# Substitutions in an antibody Fv against a bacterial cold-shock protein

The target is a bacterial cold-shock protein, a small β-barrel from a family that binds single-stranded nucleic acids.

Target sequence: MPRGKVKWFNENKGFGFIEQENGEDVFVHYSVIEMEGFRTLPEGCEVEFESVSGEKGLQATKVIKL

Starting Fv: VH: QVQLQESGPGLVKPSETLSLTCTVSGGPHRRGSQFLGWIRQPPGKGLEWIGSITLFDITDYNPSLKSRVTISVDTSKNQFSLKMNSMTAADTAVYYCARAQGLSSRSGGGPRSRYFQYWGQGTLVTVSS VL: QSALTQPPSVSGAPGQRVAISCTGSSAFIGGGSAVHWYQQLPRTAPKLLIYGKNNRPSGVPDRFSGSQSGTSASLVITGLQPEDEADYFCQSSDYKTFVSVFGTGTKVTVL

Here is the predicted structure of the unmutated complex.
Amino acid sequence: MPRGKVKWFNENKGFGFIEQENGEDVFVHYSVIEMEGFRTLPEGCEVEFESVSGEKGLQATKVIKL
Amino acid sequence: QVQLQESGPGLVKPSETLSLTCTVSGGPHRRGSQFLGWIRQPPGKGLEWIGSITLFDITDYNPSLKSRVTISVDTSKNQFSLKMNSMTAADTAVYYCARAQGLSSRSGGGPRSRYFQYWGQGTLVTVSS
Amino acid sequence: QSALTQPPSVSGAPGQRVAISCTGSSAFIGGGSAVHWYQQLPRTAPKLLIYGKNNRPSGVPDRFSGSQSGTSASLVITGLQPEDEADYFCQSSDYKTFVSVFGTGTKVTVL
């Protein structure tokens, strides 16, 4: 699975972005974050993820905090 | 280089709806995490943020304007729009579209801080009977 | 009223140092929020001058600098030039809500 770094994640809005080395950001909705409890991601943490490309850009389908 | 261009009517009657479009063009450094915003400036006065939208249709509005503002994005046309209902003379202003970026932790401002790096030239909207 | 307050005007002679304050609540200054600064020349769009407290975009002279402490931020112009005569605005966002606000604006006059 590709790896990235959480650019930011807003707990109140339930979304954020993963930063990749190629400069293309990946949209993350809280529902695709695999963890127990309240789904959130610390800024700057490393993640593994799966994504799809669409008209709006890259969107994560699965995110695992490392 | 990213360029923004506002388009729409320069004159709106009181109580009617303003509709503006911003066309975004530019090179390959578009980012999915960008915010697209509208800012206005009444003649001789300061800047007022109206609202912003992400490419994923998530909006934020100035609380004082939220009840009459809608911002939308059409990524297939590289456009985003502003609709503002119930216009009055107090809404006479230059309207700017702009593209904002959030800071990474490495930039020293925190990842949730947004700044407007690219601006359109602005379009004057006059509200007059 | 704006949540970010600036002095209405400041002035200085060419070569002097001027400072522009921006003060606000902890929702907009401090607590992880950075203050950004814009220059607006007459009848033009605002231009980003300082972002993320003290970063300059390419093309902005190093005589412009920013700082931030507590609920206050400052833009400093050293070696004031005639072309620096403009309006200057601070701007920040509430990091929880993404609500953005511009400061009240400061006219810099070069004497």

The site centres on target strand residues W8, F15, F17 and F27, an aromatic patch bordered by polar and charged residues such as K7, N10, D25 and K56. Numbering is sequential along each chain. All structures and binding outcomes here come from computation, not experiment. Each round alters the parent sequence, the best design up to that point.

## Round 1: heavy-chain S33T and P111S

Problem: What is the expected binding outcome of heavy-chain S33T with P111S?

Solution: Probably greatly diminished binding, so the parent sequence stays. Heavy-chain S33 in CDR-H1 hydrogen-bonds to target K7 and D25 and rests against F17, while heavy-chain P111 in CDR-H3 meets target W8 and E43. The variant cannot be placed reliably. Threonine's extra methyl may crowd the site, or losing proline may loosen CDR-H3.

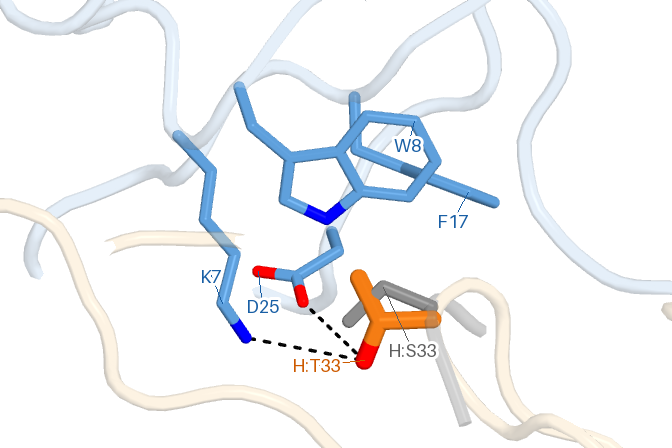
Heavy-chain S33T, with the old side chain gray, the new one orange, and target K7, W8, F17 and D25 blue. Each close-up shows one of several predicted models, with close polar atoms joined by dashes; the description keeps to bonds found in a majority of the models.

## Round 2: heavy-chain F56I and S104A

Problem: What happens to binding in the heavy-chain F56I, S104A variant?

Solution: It likely drops sharply, and neither substitution is kept. Heavy-chain F56 in CDR-H2 lies against target F17, F27, K56 and G57, whereas heavy-chain S104 in CDR-H3 only grazes target E19. No dependable pose emerges, but isoleucine plausibly fits these aromatic neighbours less well than a flat ring does.

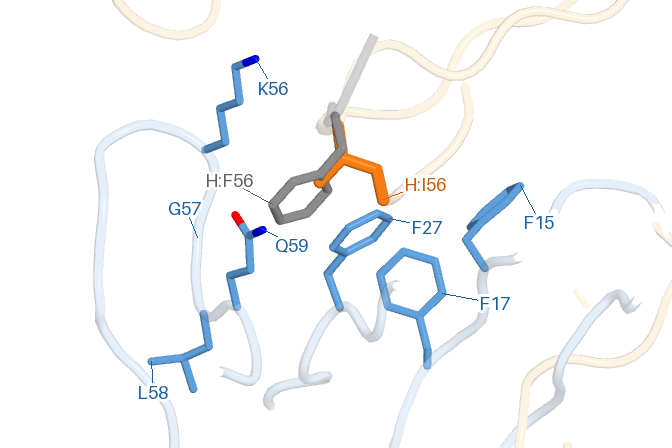
Heavy-chain F56I, overlaid on the earlier pose, near target F17, F27, K56 and G57.

## Round 3: heavy-chain L55Y and F56W

Problem: Hypothetically, would heavy-chain L55Y with F56W make binding worse or better?

Solution: Better, by prediction, and both enter the parent sequence. Heavy-chain W56 keeps the contacts with target F17, F27, K56 and G57. Heavy-chain Y55, like the leucine, only brushes target K56, and heavy-chain T54 loses contact with target F15. The broader indole may cover its patch more fully, though neither substitution is tested alone.

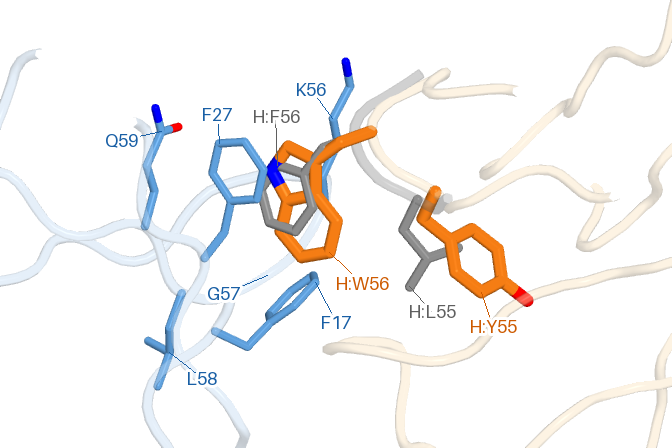
Heavy-chain F56W and L55Y with target F17, F27 and K56 through Q59.

## Round 4: heavy-chain S33T and W56F

Problem: Should I prioritize heavy-chain S33T with W56F when choosing which binders to make?

Solution: No, predicted binding falls steeply. Heavy-chain T33 still touches target F17 but lacks serine's hydrogen bonds to K7 and D25. Heavy-chain F56 loses target F17 and G57 while gaining Q59. The Fv shifts, forming contacts elsewhere but parting heavy-chain F35 from target W8. The new contacts apparently cannot replace the old.

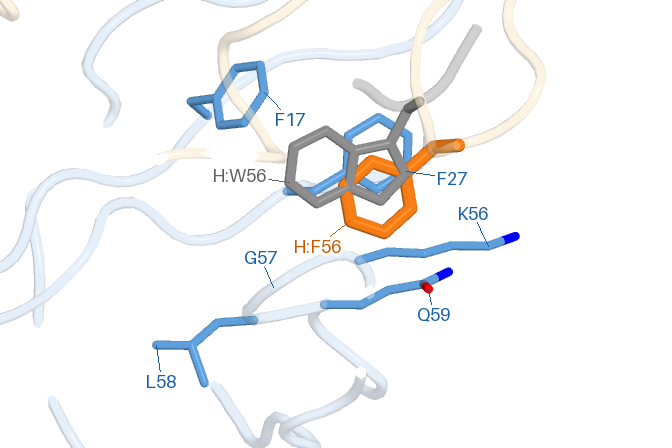
Heavy-chain W56F with target F17, F27 and K56 through Q59.

## Round 5: heavy-chain G32S and light-chain A34S

Problem: What binding outcome is expected from heavy-chain G32S with light-chain A34S?

Solution: Probably little change, so the parent sequence stands. Heavy-chain G32 skims target F17, and serine adds only glancing contact with D25 and K56. Light-chain position 34 in CDR-L1 has no lasting target contact either way. Heavy-chain T75 picks up target E55, without evident benefit.

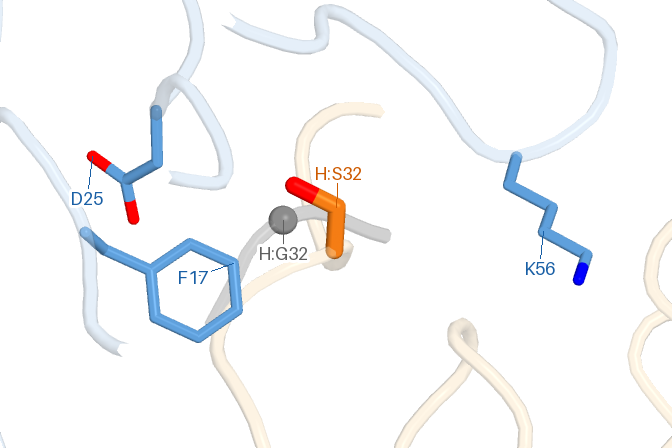
Heavy-chain G32S with target F17, D25 and K56.

## Round 6: heavy-chain D57F and light-chain T97K

Problem: What happens to binding with heavy-chain D57F and light-chain T97K?

Solution: It likely goes far down, and both are discarded. Heavy-chain D57 forms a salt bridge with target K56, which phenylalanine cannot do. Light-chain T97 in CDR-L3 lightly touches target N10 and K13, so lysine there might meet repulsion. Both explanations are inferences, since the variant's placement is uncertain.

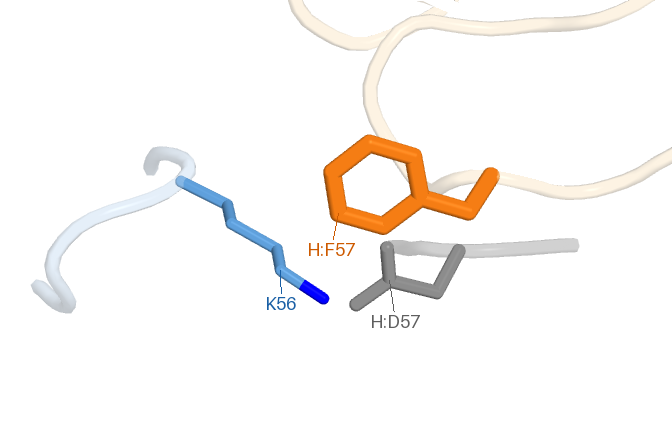
Heavy-chain D57F beside target K56.

## Round 7: heavy-chain L103V and light-chain F98E

Problem: Would heavy-chain L103V with light-chain F98E make this binder worse or better?

Solution: Worse, as modelled, so neither is retained. Light-chain F98 nestles against target W8, N10, K13 and F15. Glutamate trades that packing for a hydrogen bond to target N10, probably a poor exchange beside aromatic rings. Light-chain Y95 also loses its backbone hydrogen bond to target N10, and heavy-chain V103 gives up leucine's faint contact with target K7.

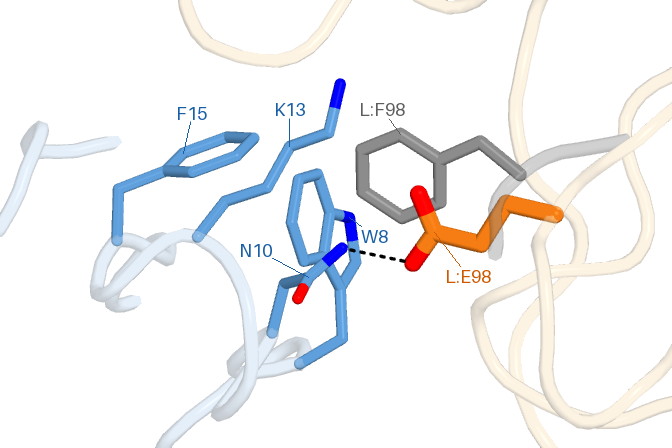
Light-chain F98E with target W8, N10, K13 and F15.

## Round 8: heavy-chain W56L and light-chain K96L

Problem: Should I prioritize heavy-chain W56L with light-chain K96L?

Solution: No, computed binding falls heavily, and no trustworthy complex emerges. Leucine probably cannot match the reach of heavy-chain W56 across target F17, F27, K56 and G57. Light-chain K96 hydrogen-bonds to target N10 through backbone, a contact that could survive substitution, so the lost ring is the likelier cause.

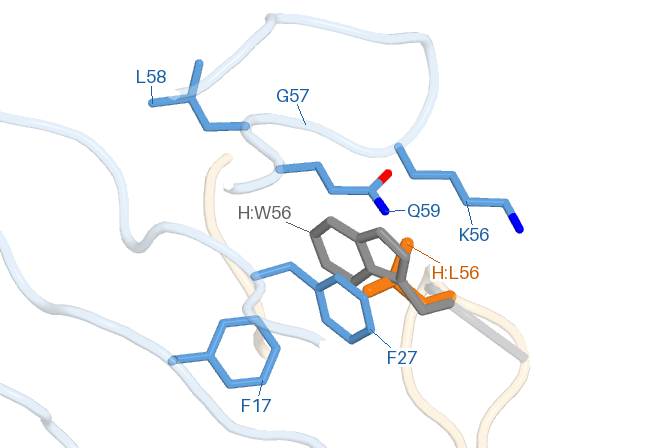
Heavy-chain W56L, overlaid on the earlier pose, with target F17, F27 and K56 through Q59.

## Round 9: heavy-chain S33R and R106L

Problem: What is the expected outcome of heavy-chain S33R with R106L?

Solution: Probably much weaker binding, so the pair is dropped. Heavy-chain R33 replaces serine's hydrogen bonds with a salt bridge to target D25, but brings positive charge near K7. Heavy-chain F35 loses target W8, and heavy-chain W56 loses target F17, suggesting that arginine disturbs nearby packing. New backbone hydrogen bonds, from heavy-chain L106 to target E43 and light-chain K96 to target N12, do not appear to compensate.

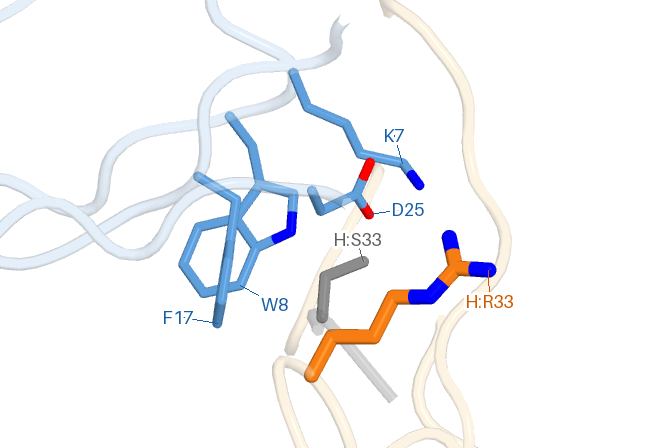
Heavy-chain S33R with target K7, W8, F17 and D25.

## Round 10: heavy-chain F35A and I58V

Problem: What happens to binding in the heavy-chain F35A, I58V variant?

Solution: It likely plunges, leaving the parent sequence in place. Heavy-chain A35 no longer reaches target W8, and heavy-chain V58 keeps target F15 but loses F27. Light-chain F98 and Y95 also lose target F15 and N10, respectively. Although heavy-chain P111 gains target K7, the smaller side chains seem to leave the aromatic patch poorly covered.

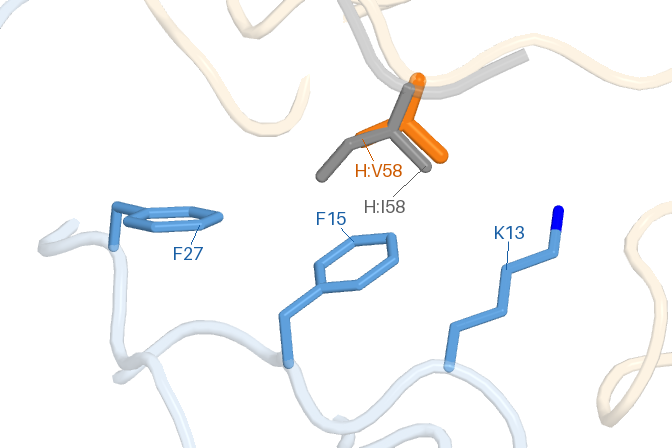
Heavy-chain I58V with target K13, F15 and F27.

## Round 11: heavy-chain I58P and R112K

Problem: Hypothetically, would heavy-chain I58P with R112K worsen or improve binding?

Solution: It is predicted to worsen greatly, so neither is kept. Heavy-chain I58 sits against target F15 and F27, and heavy-chain R112 forms a salt bridge with target E43. Lysine preserves the charge, whereas proline could distort CDR-H2, but the modelled complex is too uncertain to confirm this.

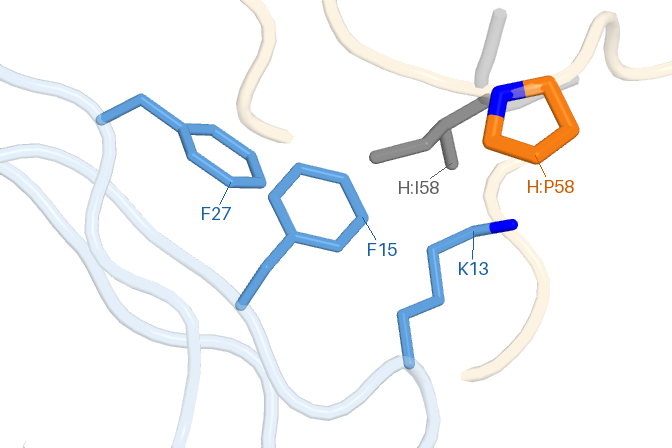
Heavy-chain I58P with target K13, F15 and F27.

## Round 12: heavy-chain W56E and light-chain F98E

Problem: Does heavy-chain W56E with light-chain F98E deserve priority?

Solution: No, expected binding falls sharply. The original rings together cover target W8, F15, F17 and F27. With glutamates, the Fv finds no convincing placement, plausibly because burying carboxylates against aromatic faces costs hydration and restores little packing.

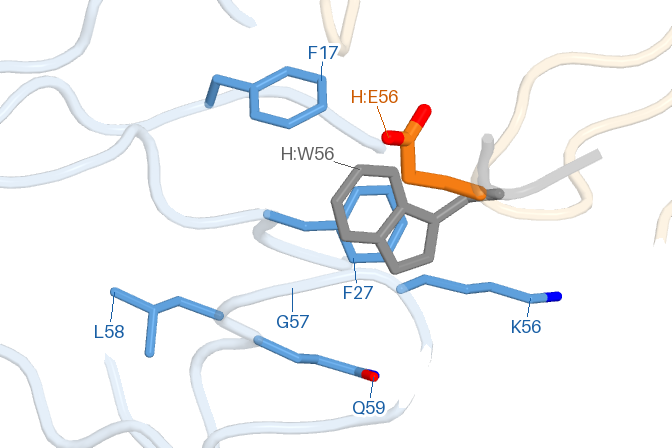
Heavy-chain W56E with target F17, F27 and K56 through Q59.

## Round 13: heavy-chain S33Y and S104A

Problem: What binding outcome is expected from heavy-chain S33Y with S104A?

Solution: Probably a large loss, so both are set aside. Heavy-chain Y33 leans on target K7, W8 and F17 but lacks serine's hydrogen bonds. Heavy-chain A104 loses marginal contacts with target K7 and E19. The Fv moves and heavy-chain F35 again leaves target W8, suggesting that heavy-chain position 33 has little room beyond serine.

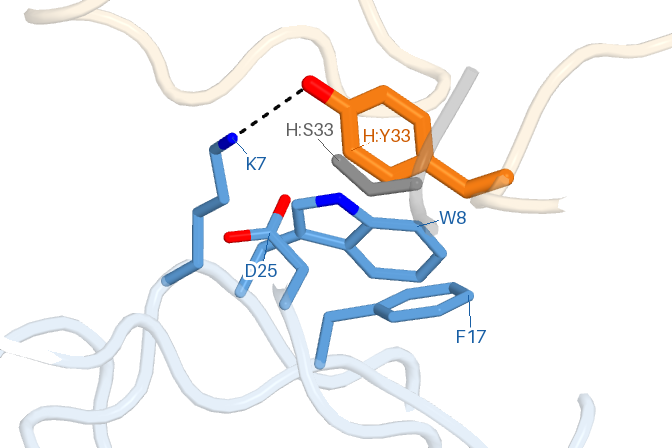
Heavy-chain S33Y with target K7, W8, F17 and D25.

## Round 14: heavy-chain G32F and F35L

Problem: What happens to binding with heavy-chain G32F and F35L?

Solution: It likely declines steeply, and the parent sequence stays. Heavy-chain G32 just reaches target F17, and a ring may not fit where serine did. Leucine may also cover target W8 less well than heavy-chain F35. No reliable pose is available to distinguish these ideas.

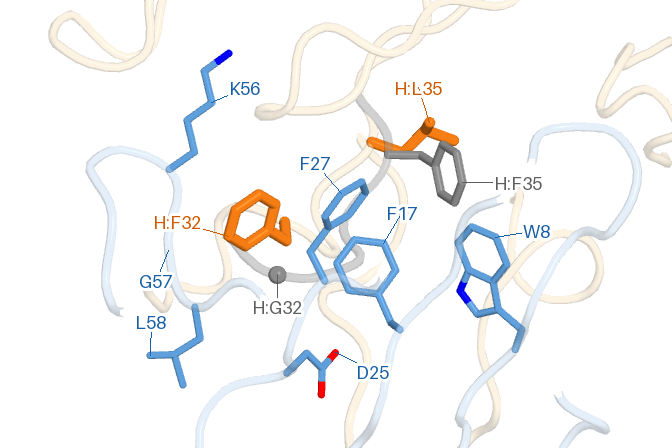
Heavy-chain G32F and F35L near target W8, F17, D25 and F27.

## Round 15: heavy-chain G102V and S104V

Problem: Would heavy-chain G102V with S104V make binding worse or better?

Solution: Better, as computed, and both join the parent sequence. These CDR-H3 positions previously only skimmed the target, near K7. Now heavy-chain V102 presses against target W8 and heavy-chain V104 against target K7 and E43, while heavy-chain F35 and T54 gain target F15. The valines plausibly add nonpolar contact with the indole and the carbon stems of the charged residues, though their separate contributions are unknown.

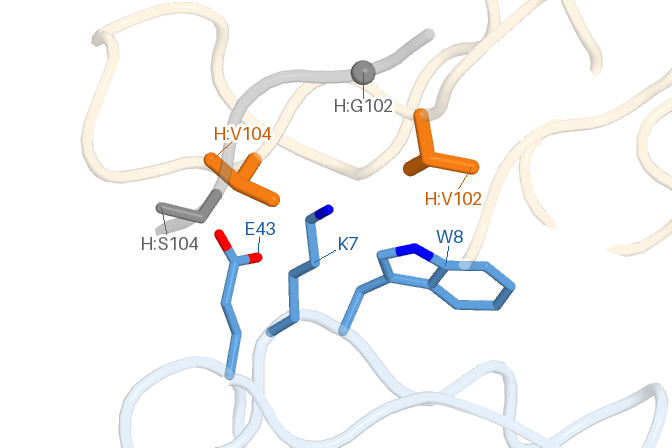
Heavy-chain S104V and G102V with target K7, W8 and E43, the old binder overlaid on the new pose.

## Round 16: heavy-chain W56F and R112L

Problem: Should I prioritize heavy-chain W56F with R112L?

Solution: No, predicted binding falls. In the current parent sequence, heavy-chain W56 also reaches target L58 and Q59, and phenylalanine loses the L58 contact. Heavy-chain R112L exchanges a hydrogen bond to the target F9 backbone for packing against W8. Either loss could matter.

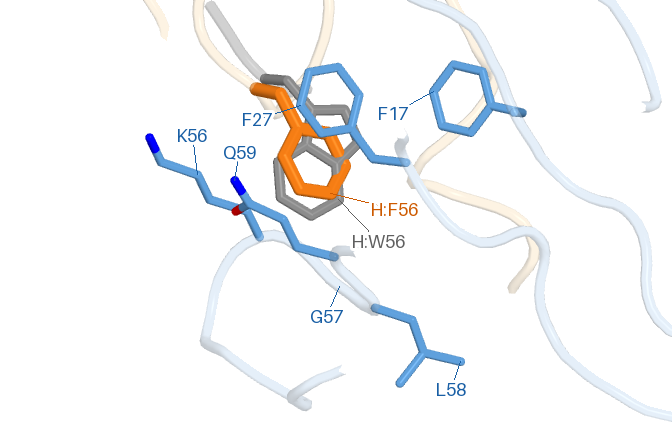
Heavy-chain W56F beside target F17, F27 and K56 through Q59.

## Round 17: heavy-chain F35Y and Y55D

Problem: What is the expected binding outcome of heavy-chain F35Y with Y55D?

Solution: Probably severely diminished binding, so neither carries forward. Heavy-chain F35 lies against target W8 and F15, where an added hydroxyl may be hard to bury. Heavy-chain Y55 only grazes target K56, so its contacts explain little. The variant's position remains unresolved.

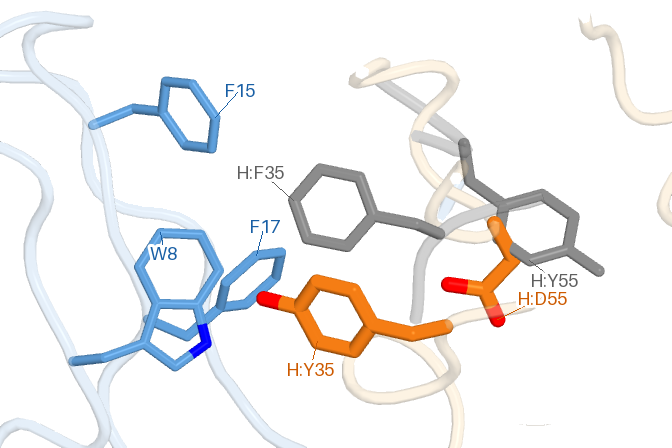
Heavy-chain F35Y and Y55D with target W8, F15 and F17.

## The design with heavy-chain L55Y, F56W, G102V and S104V

The best design overall comes from round 15: VH: QVQLQESGPGLVKPSETLSLTCTVSGGPHRRGSQFLGWIRQPPGKGLEWIGSITYWDITDYNPSLKSRVTISVDTSKNQFSLKMNSMTAADTAVYYCARAQVLVSRSGGGPRSRYFQYWGQGTLVTVSS VL: QSALTQPPSVSGAPGQRVAISCTGSSAFIGGGSAVHWYQQLPRTAPKLLIYGKNNRPSGVPDRFSGSQSGTSASLVITGLQPEDEADYFCQSSDYKTFVSVFGTGTKVTVL

It is predicted to bind far better than the starting Fv, with moderate confidence in the modelled interface.

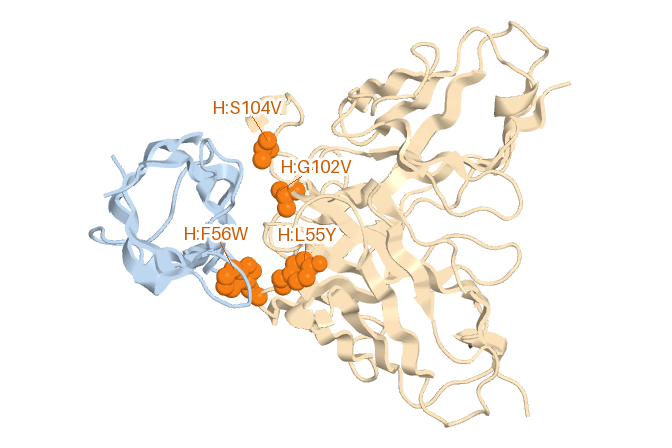
The final complex, with the target pale blue, the binder pale orange, and side chains that differ from the start as orange spheres.

## What this target wants from a binder

The predictions favor nonpolar cover over the target's aromatic patch: tryptophan at heavy-chain 56 against target F17 and F27, isoleucine at heavy-chain 58 against target F15 and F27, and phenylalanines at heavy-chain 35 and light-chain 98 against target W8 and F15. Valines at heavy-chain 102 and 104 together extend the packing over target W8, K7 and E43.

Around that patch, they favor matched polar partners: a small serine at heavy-chain 33 for target K7 and D25, aspartate at heavy-chain 57 for target K56, and a backbone hydrogen bond between CDR-L3 and target N10.

They disfavor enlarging heavy-chain S33, shrinking the main nonpolar side chains, and putting charge or a hydroxyl against the target's rings. Because every substitution comes paired with another, these preferences are inferences, firmest at heavy-chain 33 and 56, where several variants agree.